# Side-chain chemistry at an antibody interface with a Brachyspira protein

A surface crowded with both acidic and basic residues poses a difficult problem for a binder. Every charge it covers loses some surrounding water and needs a partner in return, yet a side chain that attracts one residue may repel the next. The site considered here, on the phenylacetic acid degradation-related protein of Brachyspira, presented such a mixture across helices, strands and loops.

Target sequence: MQENVYKRLSDIFCKQDFLNFIDCKLEEADVGRVVISLENKKEFSQALGFMHGGMVATMLDTASGFAAFSVLEEGNHVVTSDLKINYLRPVVCKKVRCIGEVLKAGKNLIVVEASVLDEENKILAKMLGTMVVVPNSYNNKGDR

The binder was an antibody Fv of 225 residues.

Starting sequences: VH: QITLKESGPTLVKPTQTLTLTCTVSGFNLAQYGVHWIRQPPGKALEWLGVIWGRGGTYYNAAFMSRLTITKDNSKNQVVLTMNNMDPVDTATYYCARTSVGYSGFVYWGQGTLVTVSS VL: DIQMTQSPSSLSASVGDRVTITCKASQDIRNRLAWYQQKPGKAPKLLIYDASKRYTGVPDRFSGSGYGTDFTFTISSLQPEDIATYFCQQGYGGTYTFGQGTKLEIK

In silico complex, binder last:
């Protein structure tokens, strides 16, 4: 039987109002690995015309959070405990990919990493983070 | 320059297994997923499945019992295997790739017509 | 499973005419809809993505609109080279479904 994680992640991803608002797309979903994308917009810019570091962090948190979610038992959810981000290059390209991966899945904590890439696959930012496993108490709505 | 090209037999007998190869150029198979899509003559396109950059697969539920997609990154090849072919499986078979941030398939192979008949 | 209902199934128009084709999704797909042109014996070409954005190099006579379930594709002034089948495709929720197509002919 094929892995249902792609379907489950997709159903949750496409219903999130914030991700729809920024037009973030789920490109790939596999157990322990998620790829998302974002088209750059003027509204995402900081004072020098680069993508705001908070928007880069949004990409990293989203990709790594969904990667962590993909290894959970059904009915459980994750929330972010911490992210450590290295901003390596300014984001000025039209489109970015963000790859989130699970490094270690424990019962209560999931260690994740993520990278933001430009269209030439150059790394623009790198992150190491921790997700906390919590019971899913919102299953009647399907929201985060 | 990104290209995809399908190759394989053009005629298959009922119950036989179809094997098609998609040869890609201009991108790294370890970093991008490749999709298989078919079109029966005069009918709508049907998405069959995808193989992701890391080798995970996801198939259309209607075909998943007889469909396998594999790849060899070093050969730039993605392989479709479909068991128990039937005349209704007669179609042009395409491999295709999305482009980052687009909601559609940007890169298509030329397609290969596979006829299933006795 | 998300169904795409496209209309009309065929259409005949004169050069210079405005042509409109519609797709209806069986559920809310946001803006995750694409439009393609396919000529006989050829692979489809992407024209419109995210319901309303033209792909690179696509002439501005081609446009799309819609959000949610109802989507419209328009050719503002039909050209002879626009003879083709046109179809929509949803890419919402990790699956892909195609409309059955509209065969466009010139009178």
């Amino acid at each position: 039987m094929q892995e249902n994680v792609y379907k489950r992640l997709s159903d949750i991803f496409c219903k999130q109002d914030f991700l729809n608002f920024i037009d973030c797309k789920l490109e790939e979903a596999d157990v322990g690995r998620v790829v998302i994308s974002l088209e750059n917009k003027k509204e995402f810019s900081q004072a020098l015309g680069f993508m705001h570091g908070g928007m880069v962090a949004t990409m990293l948190d989203t990709a790594s959070g969904f990667a962590a979610f993909s290894v959970l038992e059904e009915g459980n959810h994750v929330v972010t405990s911490d992210l450590k981000i290295n901003y390596l290059r300014p984001v000025v390209c039209k489109k970015v990919r963000c790859i989130g991966e699970v490094l270690k899945a424990g019962k209560n904590l999931i260690v994740v990493e993520a990278s933001v890439l430009d269209e030439e696959n150059k790394i623009l930012a790198k992150m190491l983070g921790t997700m906390v496993v919590v019971p899913n108490s919102y299953n009647n709505k399907g929201d985060r | 320059q990104i290209t995809l090209k399908e190759s394989g037999p053009t005629l298959v007998k009922p119950t036989q297994t179809l094997t098609l190869t998609c040869t890609v150029s201009g991108f790294n198979l370890a970093q991008y997923g490749v999709h298989w899509i078919r079109q029966p003559p005069g009918k709508a396109l049907e998405w069959l499945g995808v193989i992701w950059g890391r080798g995970g697969t996801y198939y259309n539920a209607a075909f998943m019992s007889r469909l396998t997609i594999t790849k060899d990154n070093s050969k730039n090849q993605v392989v479709l295997t479909m068991n128990n072919m039937d005349p209704v499986d007669t179609a042009t078979y395409y491999c295709a790739r999305t482009s980052v941030g687009y909601s559609g398939f940007v890169y298509w192979g030329q397609g290969t017509l596979v006829t299933v008949s006795s | 499973d998300i169904q795409m209902t496209q209309s009309p199934s065929s259409l005949s128009a004169s050069v210079g005419d405005r042509v409109t084709i519609t797709c209806k999704a069986s559920q809310d797909i946001r803006n995750r809809l694409a439009w393609y042109q396919q000529k006989p014996g050829k692979a489809p070409k992407l024209l419109i993505y995210d319901a309303s954005k033209r792909y690179t190099g696509v002439p501005d006579r081609f446009s799309g609109s819609g959000y949610g379930t109802d989507f419209t594709f328009t050719i503002s002034s039909l050209q002879p080279e626009d003879i083709a089948t046109y179809f929509c495709q949803q890419g919402y929720g990790g699956t892909y479904t195609f409309g059955q197509g509209t065969k466009l002919e010139i009178k």

All structures and binding outcomes described here came from computation, and none was measured. Each trial applied one or more swaps to the parent, meaning the best design up to that point. Binder residues are labelled heavy or light, and numbering runs sequentially along each chain instead of following an antibody convention.

## Trial 1: heavy Arg54Gln/Tyr102Thr

Heavy Arg54, in CDR-H2, formed a salt bridge with target Glu101 and lay against target Arg33 despite their like charges. Heavy Tyr102, in CDR-H3, rested on target Lys95. Owing to the swaps to glutamine and threonine, the modelled complex weakened greatly. No reliable binding geometry emerged. Loss of the salt bridge, the aromatic packing or both may have been responsible.

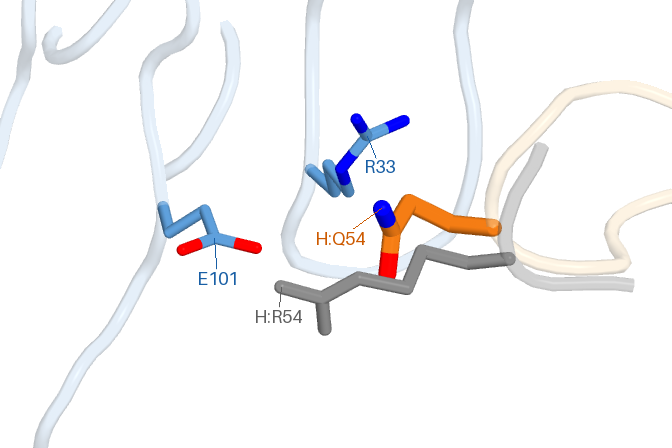
Heavy Arg54Gln overlaid on the parent's pose near target Arg33 and Glu101, with the old side chain gray, the new one orange and target residues blue. Each close-up shows one of several predicted models, with close polar atoms joined by dashes; only those that persist from model to model count as bonds in the text.

## Trial 2: heavy Tyr59Arg/light Asp50Ile

Heavy Tyr59, in CDR-H2, had no consistent target contact, whereas light Asp50, in CDR-L2, paired with target Lys25 close to the acidic target residues Asp23 and Glu39. If these became arginine and isoleucine, binding would probably be severely compromised. The variant could not be placed with confidence. Depriving the lysine of its counter-charge was a plausible cause, although the heavy-chain swap may also have contributed.

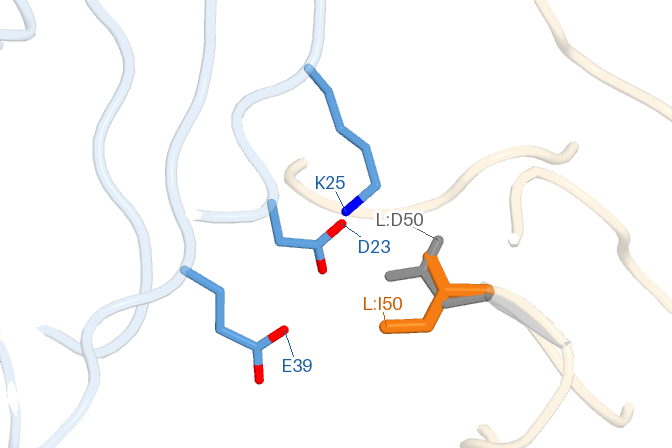
Light Asp50Ile overlaid on the parent's pose near target Asp23, Lys25 and Glu39.

## Trial 3: heavy Gly101Ser

Heavy Gly101, in CDR-H3, hydrogen-bonded through its backbone to the target strand residues Lys25 and Glu27. Modelling suggested that, upon the swap to serine, the binder lost much of its affinity. Its position on the target became uncertain. Such a close backbone approach may have left no room for a side chain, or required a conformation most accessible to glycine.

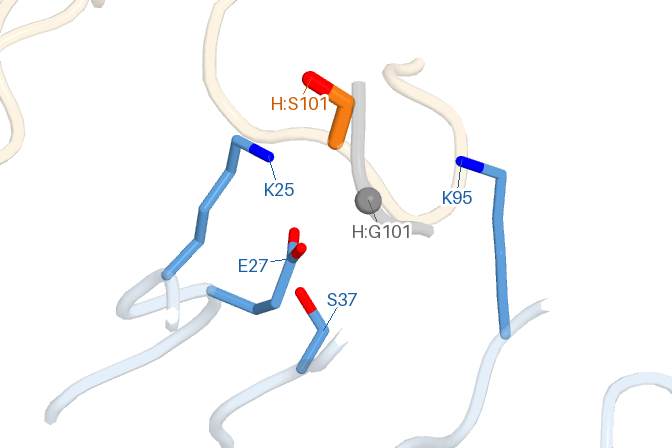
Heavy Gly101Ser overlaid on the parent's pose near target Lys25, Glu27, Ser37 and Lys95.

## Trial 4: heavy Gly33His

Heavy Gly33, in CDR-H1, only grazed target Glu28. With histidine there, predicted affinity fell steeply. No dependable pose remained. The glycine's sparse contact probably did not signify spare room, and an imidazole ring may have crowded the target or neighbouring binder loops.

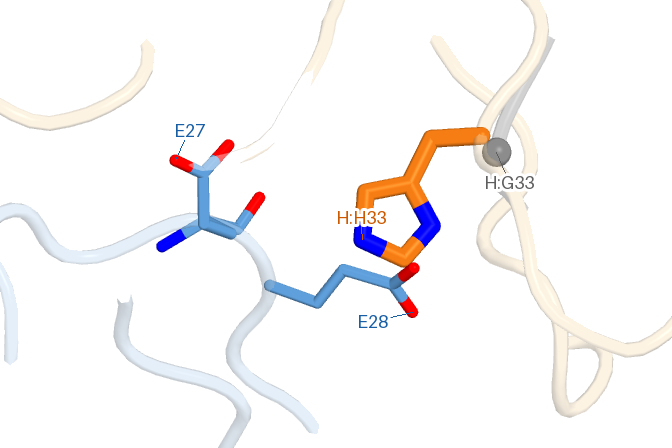
Heavy Gly33His overlaid on the parent's pose near target Glu27 and Glu28.

## Trial 5: light Gly93Met

Light Gly93, in CDR-L3, made glancing contact with the target helix at Ser10 and Cys14. After the swap to methionine, the binder was predicted to hold the target far more loosely than the parent did. The new contacts could not be established, but a long side chain may have forced the loop away from the helix.

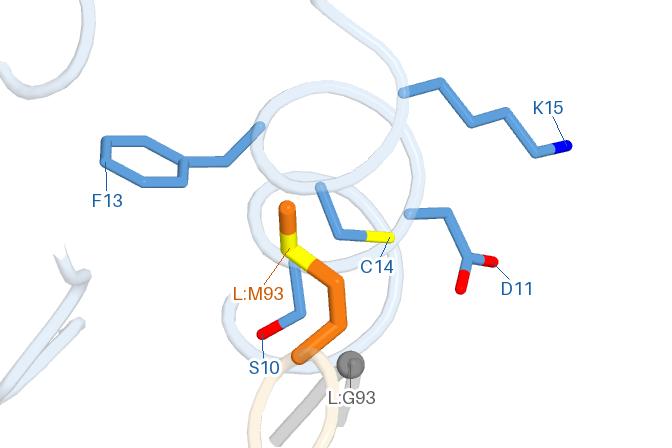
Light Gly93Met overlaid on the parent's pose near target Ser10, Asp11, Phe13, Cys14 and Lys15.

## Trial 6: heavy Gly101Asp

Aspartate replaced the heavy-chain glycine whose backbone bonded to target Lys25 and Glu27. Owing to this swap, the computed complex weakened sharply and had no well-defined arrangement. Nearby target lysines apparently offered no compensation. Since neutral serine had fared similarly, losing glycine seemed a likelier cause than adding charge.

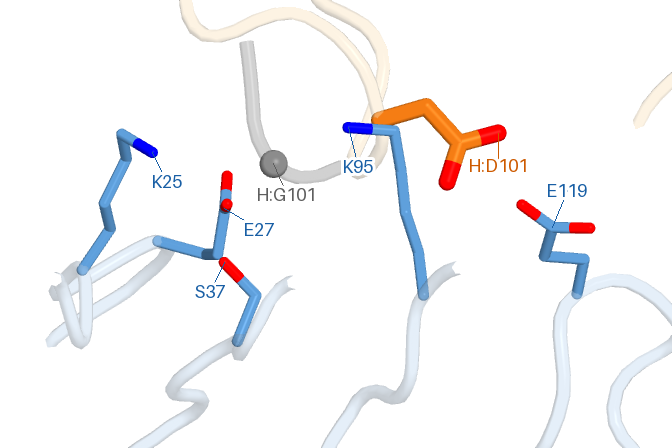
Heavy Gly101Asp overlaid on the parent's pose near target Lys25, Glu27, Ser37, Lys95 and Glu119.

## Trial 7: heavy Gly53Glu/Thr57Ser

In CDR-H2, the backbone of heavy Gly53 hydrogen-bonded to target Glu28, while heavy Thr57 made no persistent contact. If glutamate and serine were introduced, binding would probably be greatly impaired. The prediction gave no trustworthy pose. A carboxylate beside target Glu28 could have been repelled, although the effects of the two swaps were not separated.

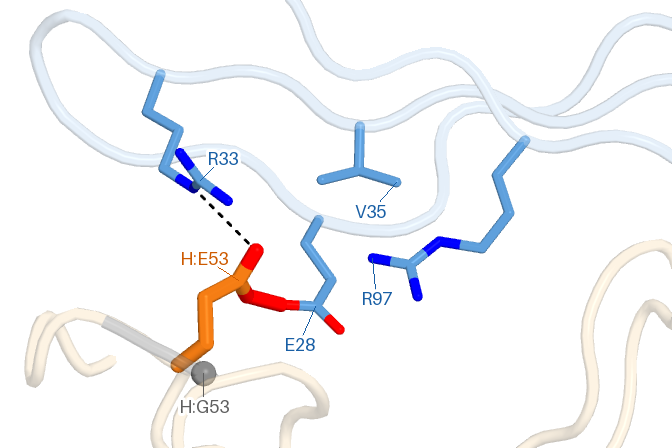
Heavy Gly53Glu with target Glu28, Arg33, Val35 and Arg97.

## Trial 8: heavy Arg54Trp

This swap changed only heavy Arg54, which paired with target Glu101 and leaned on target Arg33. Modelling suggested that, with tryptophan in its place, the binder suffered a large loss of affinity. Its placement was unresolved. A broad aromatic surface apparently could not substitute for arginine, and the importance of the salt bridge would also fit the earlier glutamine-containing variant.

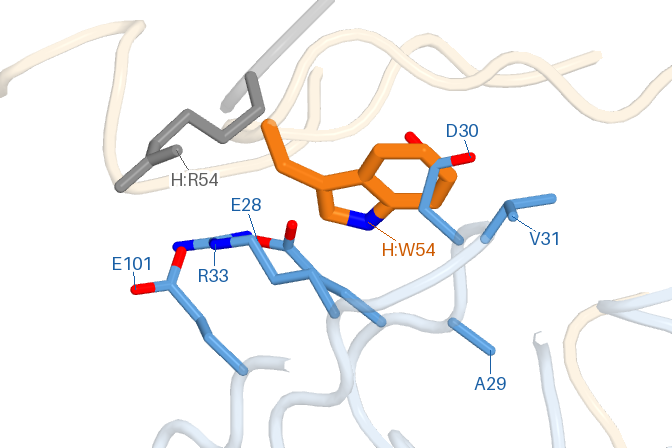
Heavy Arg54Trp overlaid on the parent's pose near target Glu28, Asp30, Arg33 and Glu101.

## Trial 9: heavy Val100Ile

Heavy Val100, in CDR-H3, sat against target Arg97. With isoleucine there, predicted affinity stayed about where it was. The longer side chain kept that contact and also reached target Glu27, but extra hydrocarbon against a charged residue presumably offered little. The starting design remained the parent.

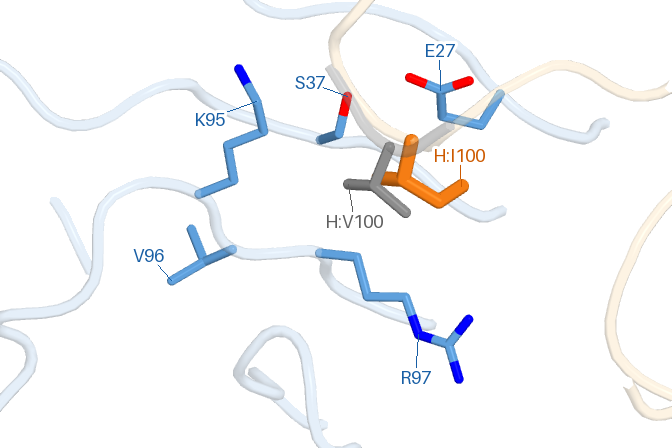
Heavy Val100Ile with target Glu27, Ser37, Lys95, Val96 and Arg97.

## Trial 10: heavy Trp52Arg

Heavy Trp52, in CDR-H2, spread its ring across target Tyr6, Glu27 and Glu28. After the swap to arginine, the binder was expected to grip the target much more loosely than the parent did. No credible geometry was obtained. Although the glutamates might seem to invite a cation, this position probably depended more on aromatic packing.

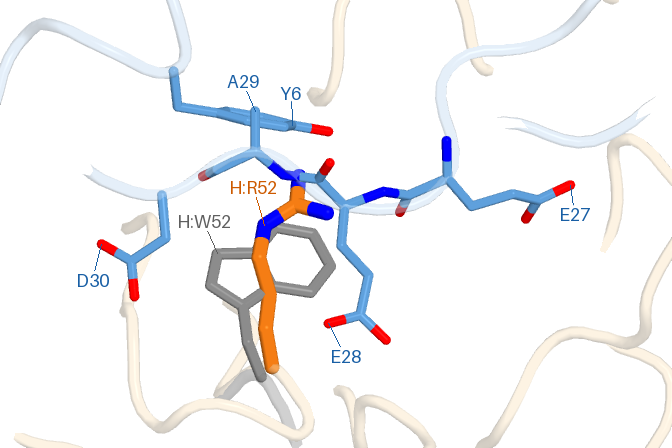
Heavy Trp52Arg overlaid on the parent's pose near target Tyr6, Glu27 and Glu28.

## Trial 11: light Arg30Tyr

Light Arg30, in CDR-L1, lay against Asn20 in a target helix. Owing to the swap to tyrosine, the modelled complex strengthened, and this variant became the parent. The tyrosine preserved that packing and added a hydrogen bond to target Asp17, while heavy Arg54 gained contact with target Asp30. A rigid ring tipped with a hydroxyl may have combined packing and polar bonding more effectively than the flexible arginine.

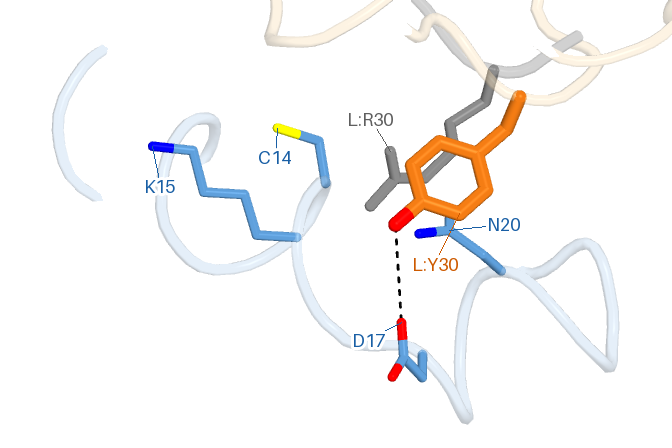
Light Arg30Tyr with target Cys14, Lys15, Asp17 and Asn20.

## Trial 12: light Arg32Val

Light Arg32, also in CDR-L1, formed a salt bridge with target Asp23 and a hydrogen bond to the backbone of target Cys24, near the like charge of target Lys25. If valine replaced it, binding would probably be badly compromised. The variant had no convincing pose. A short nonpolar side chain could supply neither polar interaction, which likely outweighed any relief from repulsion.

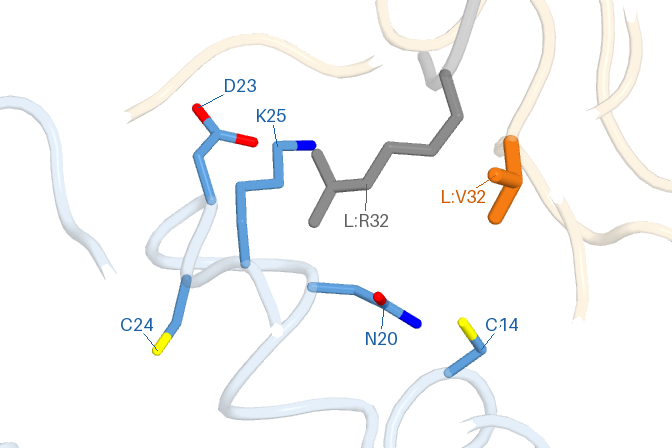
Light Arg32Val with target Cys14, Asn20, Asp23, Cys24 and Lys25.

## Trial 13: heavy Gly101Glu

Glutamate was placed at heavy Gly101, the backbone partner of target Lys25 and Glu27. Modelling suggested that, upon this swap, the binder lost a great deal of affinity. No contacts could be assigned reliably. Together with serine and aspartate, this result pointed to a need for glycine's small size or conformational freedom.

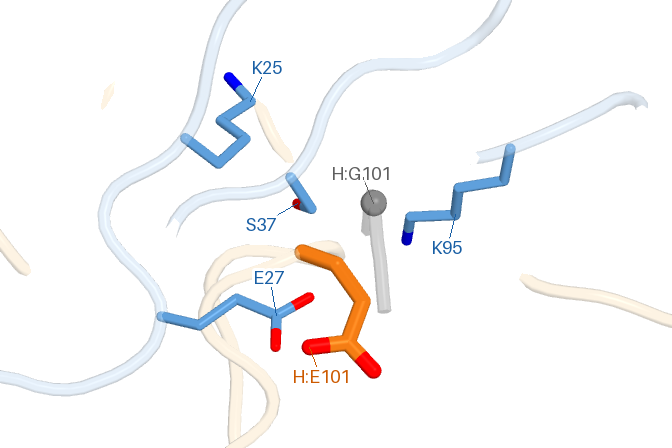
Heavy Gly101Glu with target Lys25, Glu27, Ser37 and Lys95.

## Trial 14: light Arg32Lys

Lysine replaced the light-chain arginine that engaged target Asp23 and the backbone of target Cys24. With this swap, predicted affinity fell. The lysine merely brushed target Asn20 and Asp23, forming neither the salt bridge nor the backbone bond. The smaller loss than with valine suggested that charge helped, but that arginine's reach and branched guanidinium group were needed to engage both partners.

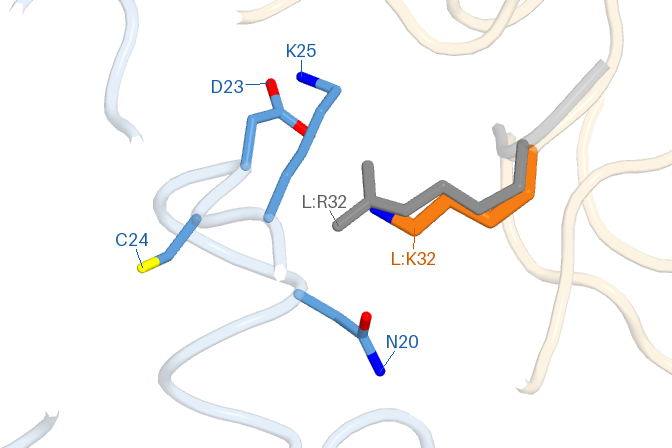
Light Arg32Lys with target Asn20, Asp23, Cys24 and Lys25.

## Trial 15: heavy Gly53Ser

Heavy Gly53 engaged target Glu28 through a backbone hydrogen bond. After the swap to serine, the binder was predicted to hold the target more tightly than the parent did, and the swap was carried forward. Serine retained the backbone bond and added hydrogen bonds to target Glu28 and Arg33. A small neutral hydroxyl, able both to donate and to accept, probably suited these opposite charges better than the longer, anionic glutamate tried earlier.

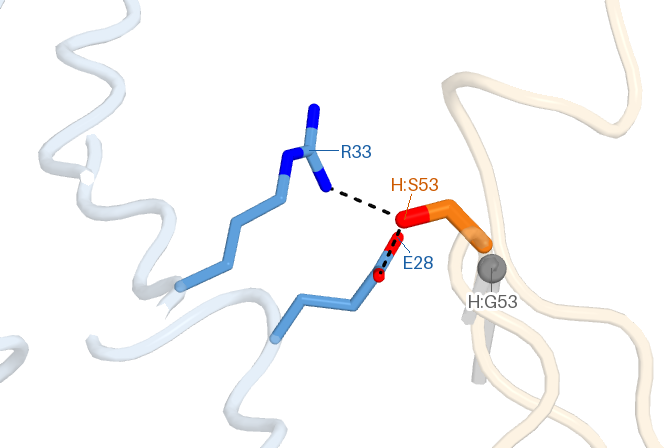
Heavy Gly53Ser with target Glu28 and Arg33.

## Trial 16: heavy Trp52Phe/Val100Ala

In this parent, heavy Trp52 rested on target Tyr6 and Glu28, while heavy Val100 contacted target Arg97 and bonded through its backbone to target Lys95. Owing to the swaps to phenylalanine and alanine, the computed complex strengthened, and both were kept.

The smaller residues preserved the packing, although the backbone bond disappeared. Elsewhere, hydrogen bonds appeared from heavy Gln31 to target Asn121 and from heavy Ser99 to target Lys95, and that from light Tyr30 to target Asp17, missing in this parent, returned. Those from heavy Tyr32 to target Arg97 and from the heavy Gly56 backbone to target Asp30 were lost. Reduced bulk may have let the loops settle differently, but neither swap could be credited alone.

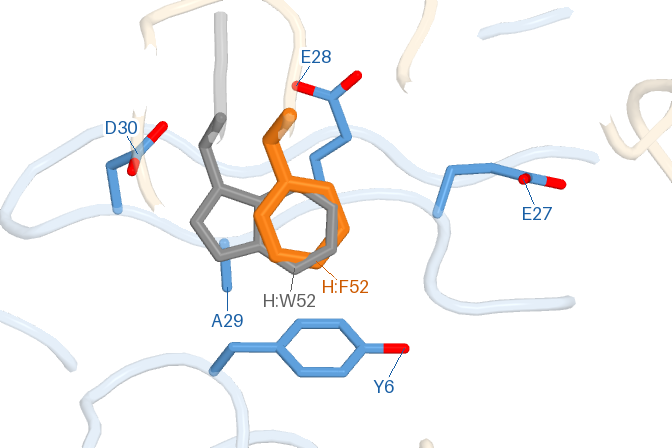
Heavy Trp52Phe with target Tyr6, Glu27, Glu28, Ala29 and Asp30.

## Heavy Trp52Phe/Gly53Ser/Val100Ala with light Arg30Tyr

The best design overall combined these four swaps. It was predicted to bind far better than the starting design, and its interface was modelled with confidence.

Final sequences: VH: QITLKESGPTLVKPTQTLTLTCTVSGFNLAQYGVHWIRQPPGKALEWLGVIFSRGGTYYNAAFMSRLTITKDNSKNQVVLTMNNMDPVDTATYYCARTSAGYSGFVYWGQGTLVTVSS VL: DIQMTQSPSSLSASVGDRVTITCKASQDIYNRLAWYQQKPGKAPKLLIYDASKRYTGVPDRFSGSGYGTDFTFTISSLQPEDIATYFCQQGYGGTYTFGQGTKLEIK

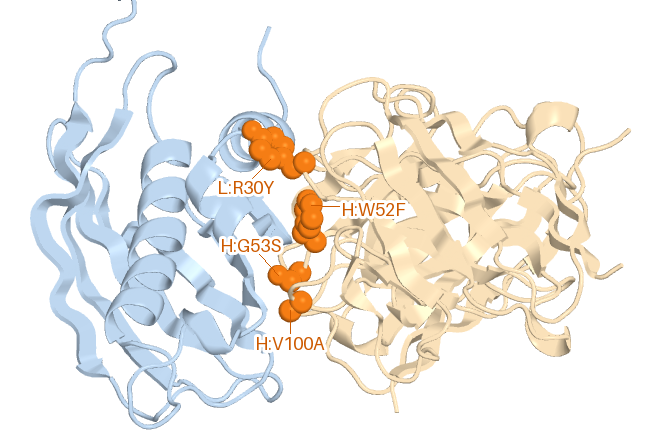
The whole final complex, with the target pale blue, the binder pale orange and side chains that differ from the start as orange spheres.

On the heavy chain, the predictions favoured an aromatic ring at position 52 against target Tyr6 and Glu28, a small hydroxyl at 53 bonding to target Glu28 and Arg33, and arginine at 54 paired with target Glu101. Heavy position 100 accepted aliphatic residues of several sizes against target Arg97, with no evident reward for bulk, while heavy position 101 favoured glycine, whose backbone finally bonded to target Lys25 and Ser37.

On the light chain, they favoured tyrosine at 30 for target Asp17 and Asn20, and arginine at 32 for target Asp23 and Cys24. Light Asp50 still paired with target Lys25, and light Lys53 with target Asp23 and Glu39, although neither was tested alone.

The predictions argued against adding side chains at heavy Gly101, bulk at heavy Gly33 or light Gly93, a cation at heavy position 52 and, less certainly, an acid at heavy position 53. They also disfavoured replacing either salt-bridging arginine, even by lysine in the light chain. Overall, they favoured a binder that kept its charge pairs and close backbone approaches while adding neutral hydrogen-bonding groups where there was room.